Side-chain swaps in a minibinder against a Nostocales Fe2+/Zn2+ uptake regulation protein

The starting design was a 92-residue helical minibinder that faced its target, a Nostocales Fe2+/Zn2+ uptake regulation protein, with helices 1 and 3.

Starting design: PSEAEMLMEIFDMMMEQLKEMFPGVPPENAELFMEQFEELMQEFEEHMQLVQRIEESEEEDEDDEELFDDAFEELIDVFEEVEEKIEKLLQQ

Target: MKKQASEIVQILKSKGLRVTPQRFAVYSNLLNRQDHPTAEQILISLNQDSPTSSQATIYSSLQALRDVGLVREVLLDEGVCRYDANIASHHHFRCNKCGSIEDIDWQQVEGISFKGLRSGLTVDNYELTVRGVCDSCQN

Co-folded model of the target and the binder:
Amino acid sequence: MKKQASEIVQILKSKGLRVTPQRFAVYSNLLNRQDHPTAEQILISLNQDSPTSSQATIYSSLQALRDVGLVREVLLDEGVCRYDANIASHHHFRCNKCGSIEDIDWQQVEGISFKGLRSGLTVDNYELTVRGVCDSCQN
Amino acid sequence: PSEAEMLMEIFDMMMEQLKEMFPGVPPENAELFMEQFEELMQEFEEHMQLVQRIEESEEEDEDDEELFDDAFEELIDVFEEVEEKIEKLLQQ
Repeated sequence: MKKQASEIVQILKSKGLRVTPQRFAVYSNLLNRQDHPTAEQILISLNQDSPTSSQATIYSSLQALRDVGLVREVLLDEGVCRYDANIASHHHFRCNKCGSIEDIDWQQVEGISFKGLRSGLTVDNYELTVRGVCDSCQN
Repeated sequence: PSEAEMLMEIFDMMMEQLKEMFPGVPPENAELFMEQFEELMQEFEEHMQLVQRIEESEEEDEDDEELFDDAFEELIDVFEEVEEKIEKLLQQ
């Protein structure tokens, strides 16, 4: 269900953020998608035709949203930062052929063991990236 | 996007929310609902005029972004007041 404009305003305010047009637009865009876009893909989506505003402003908005816990970075490919408004713990599937990214619910992966970690470590959370070939890319 | 296109998209979301609230407004309160709708439209038009002046400027000014953000906060304040008043119309 799509979040209402007033809900987005209240969420931003509840985290202590000034509600600016860029922050509203970026957060709203991320809430309505599951493809884990890059900053450039967010900018293109907001423009509908071509980028016309500063990418620095988009990055600034993403940083502000990340700093308050509304958006997180997803590092699935080397050197490429992607963003997700779904901050609940979950895993990802990445297709090696088309590059599509699909969320995997945390409970769908069971039986993970950390016995091989050195004894001085405390594990608070983990996330998996599962790589393979999606059904669309199979013959 | 241009600031004007971004503002329009955000305003469309506000208006869609208000339109979704209208079916719950008793018929005797429909005129009061429309008055709130018009108040938000007026504030949006004022904000859009500011945005268009900033976009038509040949010189970028760092103070322009702050003016845009300040005007947007005023639009948000009006939107919240409008929504609150309409919520009261739904409960009466």

On helix 1, M6, I10 and M13 covered the target surface around P21 and F24, while Q17 hydrogen-bonded to the target's A5 and S6. On helix 3, F72, I76 and F79 lay against target residues including V19, V9 and A5. Binder E66, D70 and E73 formed salt bridges with target R18, and binder E80 with target K13.

All structures and effects on binding came from a prediction model's assessment of the interface, and none was measured. Each variant was compared with the baseline, the best design up to that point.

1. E73→Y and I76→A had a strongly negative predicted effect. E73 had paired with target R18, and I76 had rested against target V9 and V19. The variant could not be placed reliably on the target. Losing a charge pair and hydrophobic bulk together may have been responsible.

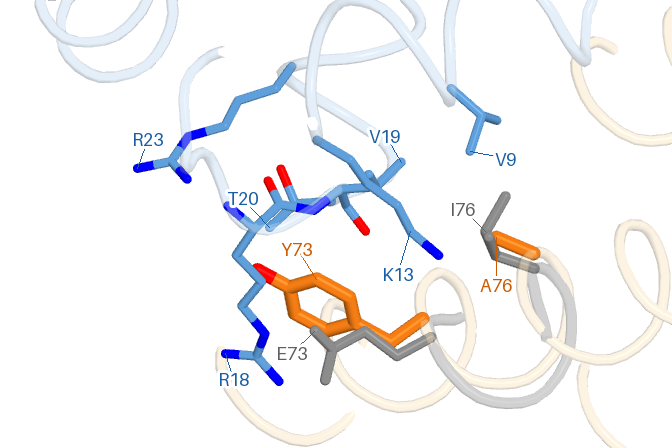
E73→Y and I76→A laid onto the earlier pose near target V9, R18 and V19, with old side chains gray, new ones orange and target residues blue. In every panel, a dashed line is a polar contact in that particular model; a bond that most other predictions lack is treated as absent in the text.

2. With E5→V, M6→L and F68→Y, the variant outperformed the start in silico and became the baseline. L6 kept methionine's contacts with target P21 and Q22 but exchanged target A25 for T52. V5 lost a faint contact with target N47, and Y68 no longer met target P21. Leucine's less flexible side chain may have suited the site, though no swap was tested alone.

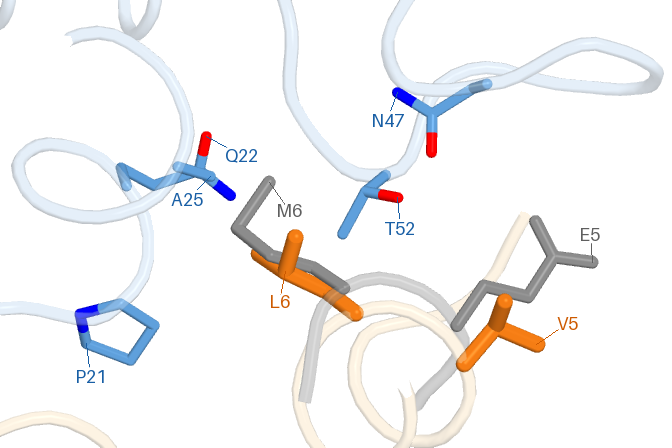
M6→L and E5→V beside target P21, Q22, A25, N47 and T52.

3. E3→D with E16→R was inferior by the score. E3 had grazed target Q22 and T52, and E16 target K2; neither replacement held a contact. A positive charge near that lysine could have been unfavorable, but such marginal contacts explained little.

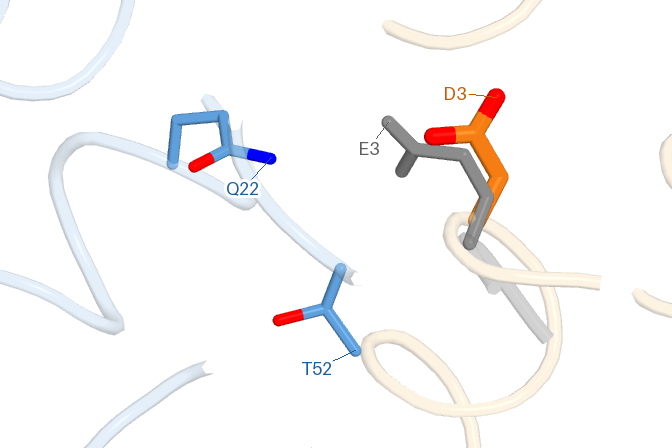
E3→D near target Q22 and T52.

4. The variant carrying L6→F and E80→Q underperformed in silico. The ring at position 6 reached target A25 and S53 but left target P21. Q80 stayed against target V9, with a hydrogen bond replacing the salt bridge to target K13. Either a poorer fit beside the proline or the lost charge could have mattered.

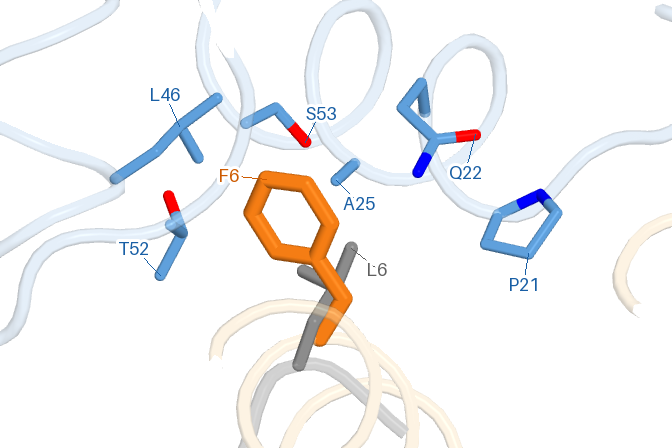
L6→F among target P21, Q22, A25, T52 and S53.

5. I10→M, M13→V and Q17→E together were far inferior by the score, and no dependable binding arrangement emerged. I10 had touched target P21 and F24, M13 had shared that phenylalanine, and Q17 had hydrogen-bonded to the target's A5 and S6 backbone and to S6 itself. Glutamate lacks glutamine's side-chain donor and valine has less reach than methionine, so several anchors may have weakened at once.

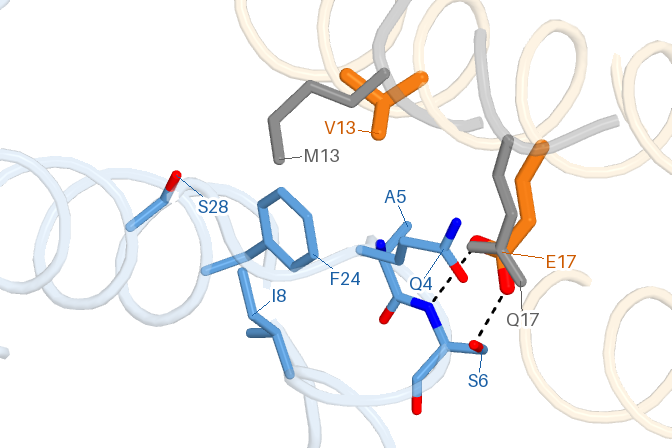
Q17→E and M13→V facing target Q4, A5, S6, F24 and S28.

6. For S2→P and I76→V, the predicted effect was positive, and both entered the baseline. P2 settled against target T52, which serine had only brushed. V76 kept target V9 while releasing V19, and binder E80 and E83 gained close contact with target K13 and S6, respectively. Proline is well tolerated at the start of a helix, and the smaller valine may have let helix 3 sit closer.

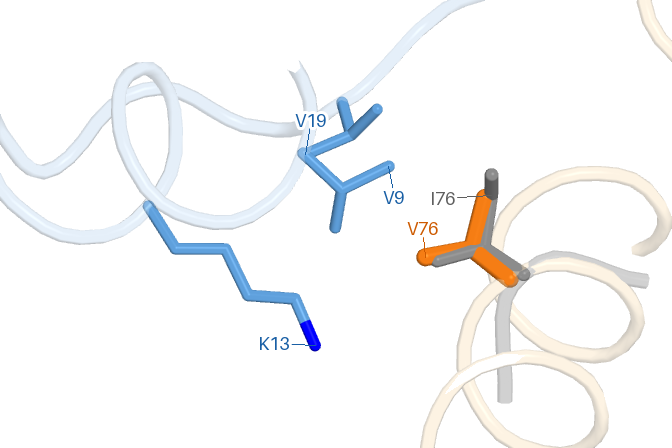
I76→V beside target V9, K13 and V19.

7. E9→Y plus F72→M underperformed badly in silico. Y9 lost a slight contact with target T52. M72 kept the ring's partners, target V19, T20 and P21, and added F24. Elsewhere binder L6 and E83 gained interactions, but binder V5, E73 and E80 lost close contact with target S50, R18 and V9, respectively. A flexible chain may have supported the surrounding interface less well than a rigid ring.

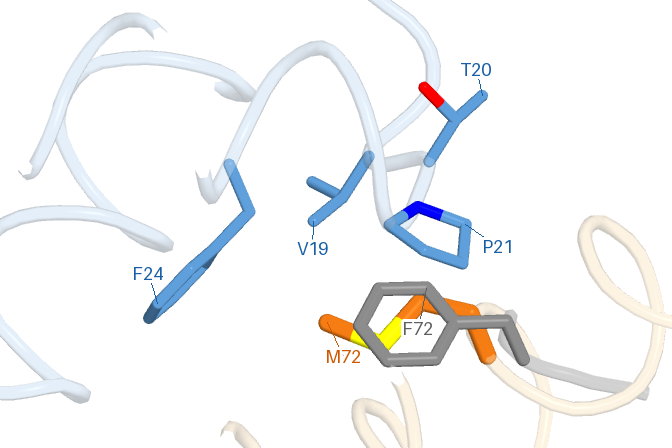
F72→M against target V19, T20, P21 and F24.

8. The predicted effect of M13→Y, E20→I and D70→G was sharply negative, with the binder's position left uncertain. M13 had lain against target F24, E20 had hydrogen-bonded to target Q4, and D70 had paired with target R18. Neither isoleucine nor glycine could supply those polar interactions, and glycine may also have loosened helix 3.

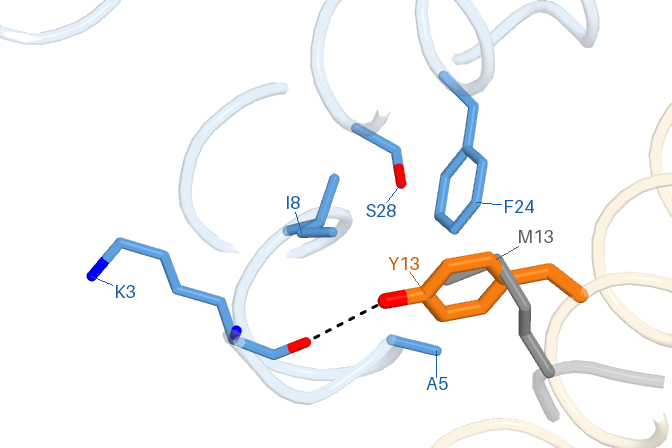
M13→Y near target A5, I8, F24 and S28.

9. Combining E9→Y, M14→R and D69→K gave a variant far inferior by the score, again without a trustworthy pose. E9 and M14 had only skimmed target T52 and A5, while D69 had rested on target T20. Lysine there may have been repelled by nearby target R18, although Y9, shared with variant 7, was also a suspect.

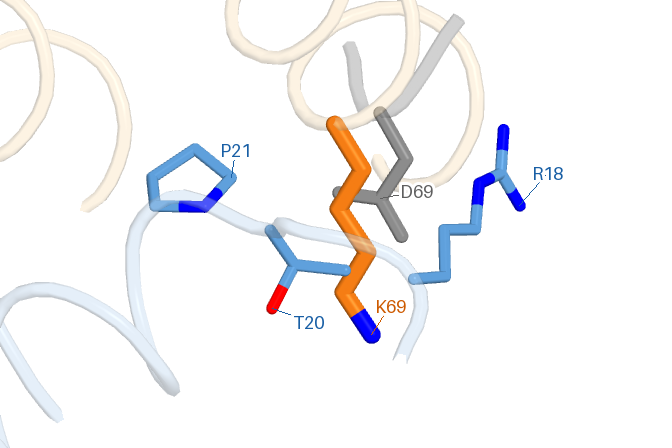
D69→K laid onto the earlier pose beside target R18, T20 and P21.

10. E9→D and E16→L left the score essentially unchanged, and the baseline stood. D9 lost the light touch on target T52, and L16 gave up a salt bridge that E16 made with target K2 in this baseline. Both interactions therefore appeared dispensable.

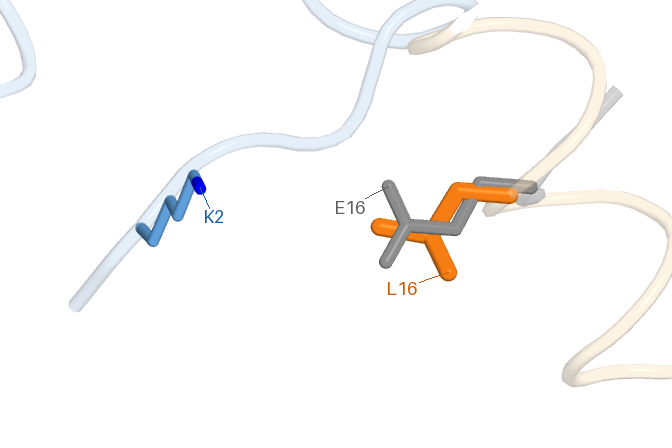
E16→L near target K2.

11. V76→K with F79→Y had a large negative predicted effect, and the model found no convincing placement. V76 had met target V9, and F79 had covered target A5 and S6. Burying a charge against valine was a plausible cost, as was fitting an extra hydroxyl against the target's first helix.

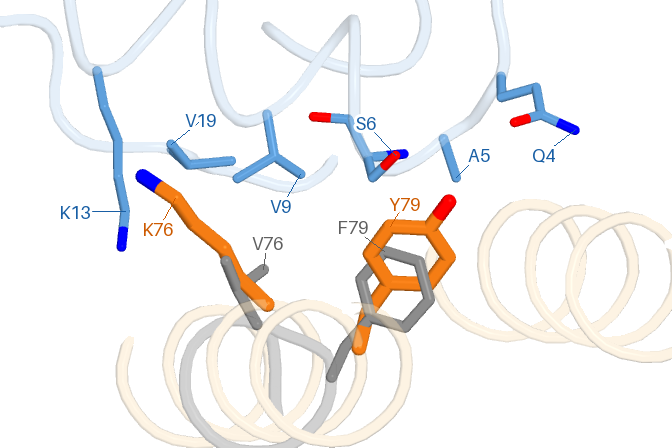
V76→K and F79→Y laid onto the earlier pose near target A5, S6, V9 and K13.

12. After M13→I and D70→E, the design underperformed the baseline in silico. I13 still touched target F24, but E70 made only glancing contact with target R18, where aspartate had formed a salt bridge. Keeping the charge was apparently not enough to keep the geometry, though branching at position 13 could also have contributed.

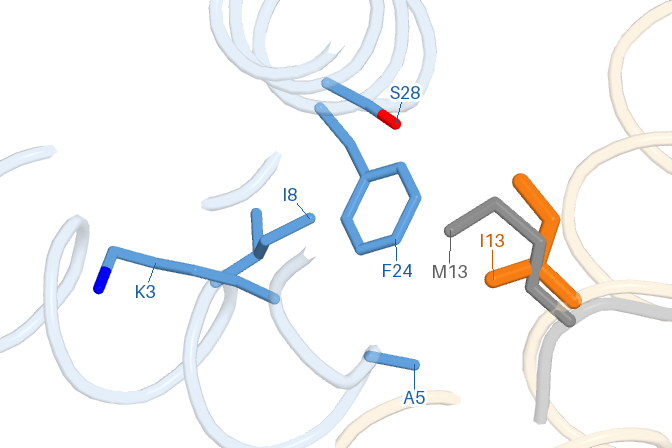
M13→I beside target A5, I8, F24 and S28.

13. E9→R and D69→L proved superior by the score and were carried forward. In place of glutamate's weak contact with target T52, R9 hydrogen-bonded to the backbone of target L46. L69 lay against both target T20 and R18, whereas aspartate had steadily met only T20. Arginine's long donor side chain suited a backbone carbonyl, and leucine probably covered the aliphatic part of the target's arginine; either could have driven the gain.

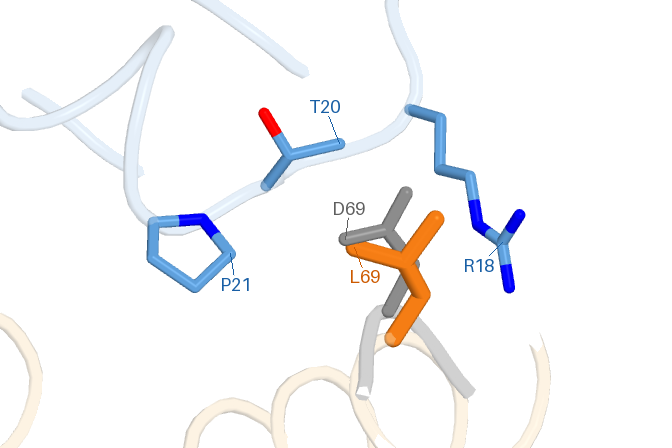
D69→L against target R18, T20 and P21.

14. F37→I, E58→P and I86→L were about neutral in silico and were not kept. These positions, in helix 2, a loop and helix 3, had no lasting contact with the target before or after, consistent with the flat result.

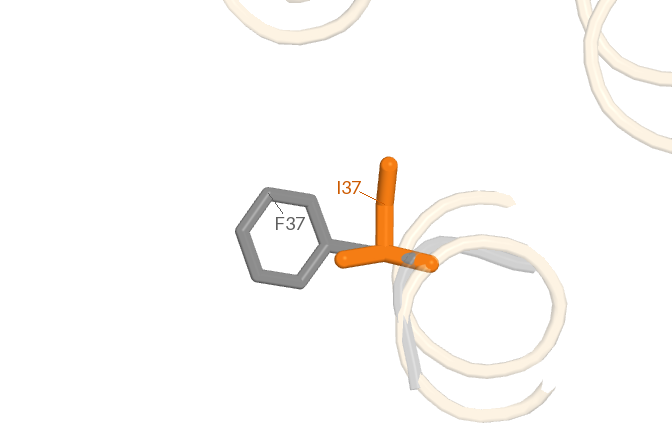
F37→I, with no target residue close enough to be drawn.

15. With F72→M and E73→M, the predicted effect was strongly negative. M72 again added target F24 to its contacts, while M73 lay against target V19 and abandoned the salt bridge to target R18. Binder Q17 gained contact with target A5 but lost its hydrogen bonds to S6, and binder V5 left target S50. The disturbance thus reached helix 1, as in variant 7, suggesting that the ring at position 72 helped set the pose.

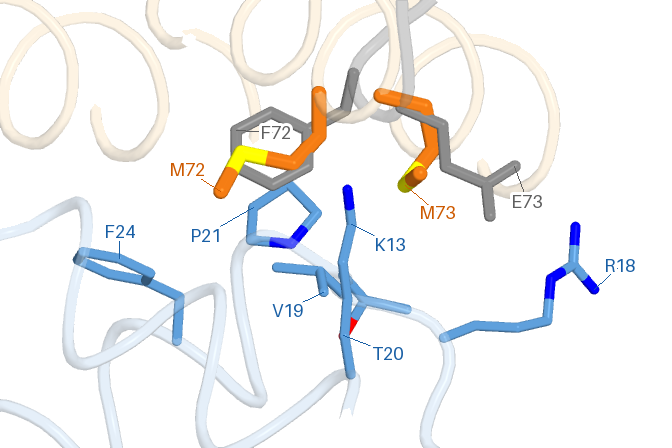
F72→M and E73→M near target R18, V19, T20, P21 and F24.

16. Q17→N and E80→T performed about level with the baseline in silico, so it remained in place. N17 preserved the contact with target Q4 and the hydrogen bonds to target A5 and S6. T80 only grazed target V9 and K13, losing the salt bridge. That bridge seemed expendable here, perhaps because binder D77 also paired with target K13 in the baseline.

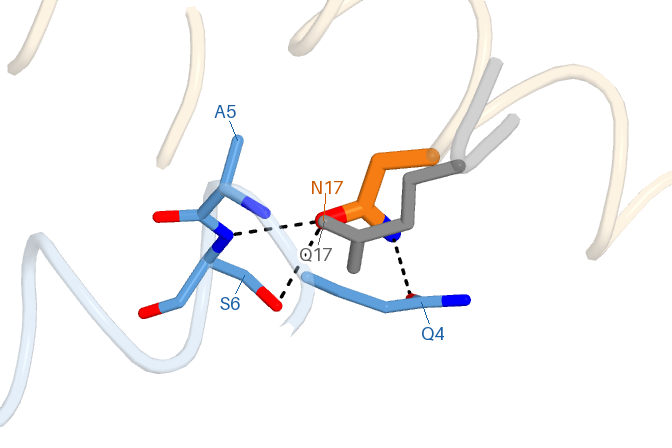
Q17→N beside target Q4, A5 and S6.

The best design overall was variant 13, which carried S2→P, E5→V, M6→L, E9→R, F68→Y, D69→L and I76→V. It was far superior to the start by the score, and its interface was predicted with confidence.

Final design: PPEAVLLMRIFDMMMEQLKEMFPGVPPENAELFMEQFEELMQEFEEHMQLVQRIEESEEEDEDDEELYLDAFEELVDVFEEVEEKIEKLLQQ

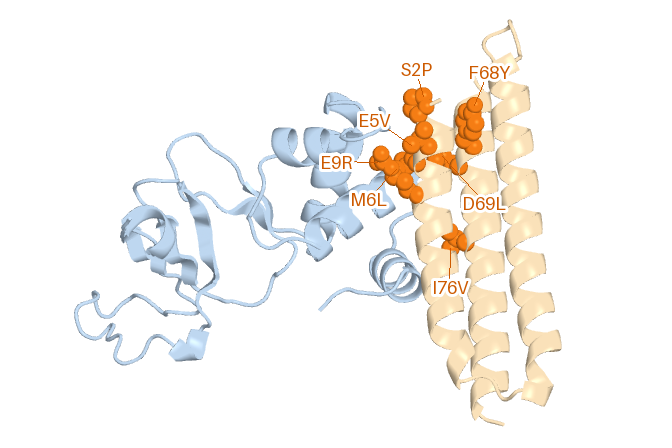
The final complex, with the target pale blue, the binder pale orange and side chains that differ from the start as orange spheres.

Because the swaps came in groups, the preferences at single positions remained inferences. On binder helix 1, the predictions favored compact nonpolar residues, P2, V5 and L6, near target T52, with I10 and M13 covering target F24. They also favored R9 reaching the backbone of target L46, and an amide at position 17, glutamine or asparagine, for target A5 and S6.

On binder helix 3, they favored F72 over target V19, T20 and P21, V76 against target V9, and F79 over target A5 and S6. Target R18 was best served by binder E66, D70 and E73, with nonpolar L69 alongside, while the binder's acids at 16 and 80 appeared negotiable. The predictions argued against designs with lysine at binder position 69 or 76, alanine at 76, tyrosine at 9, methionine in place of F72, replacements for M13, or broken salt bridges to target R18.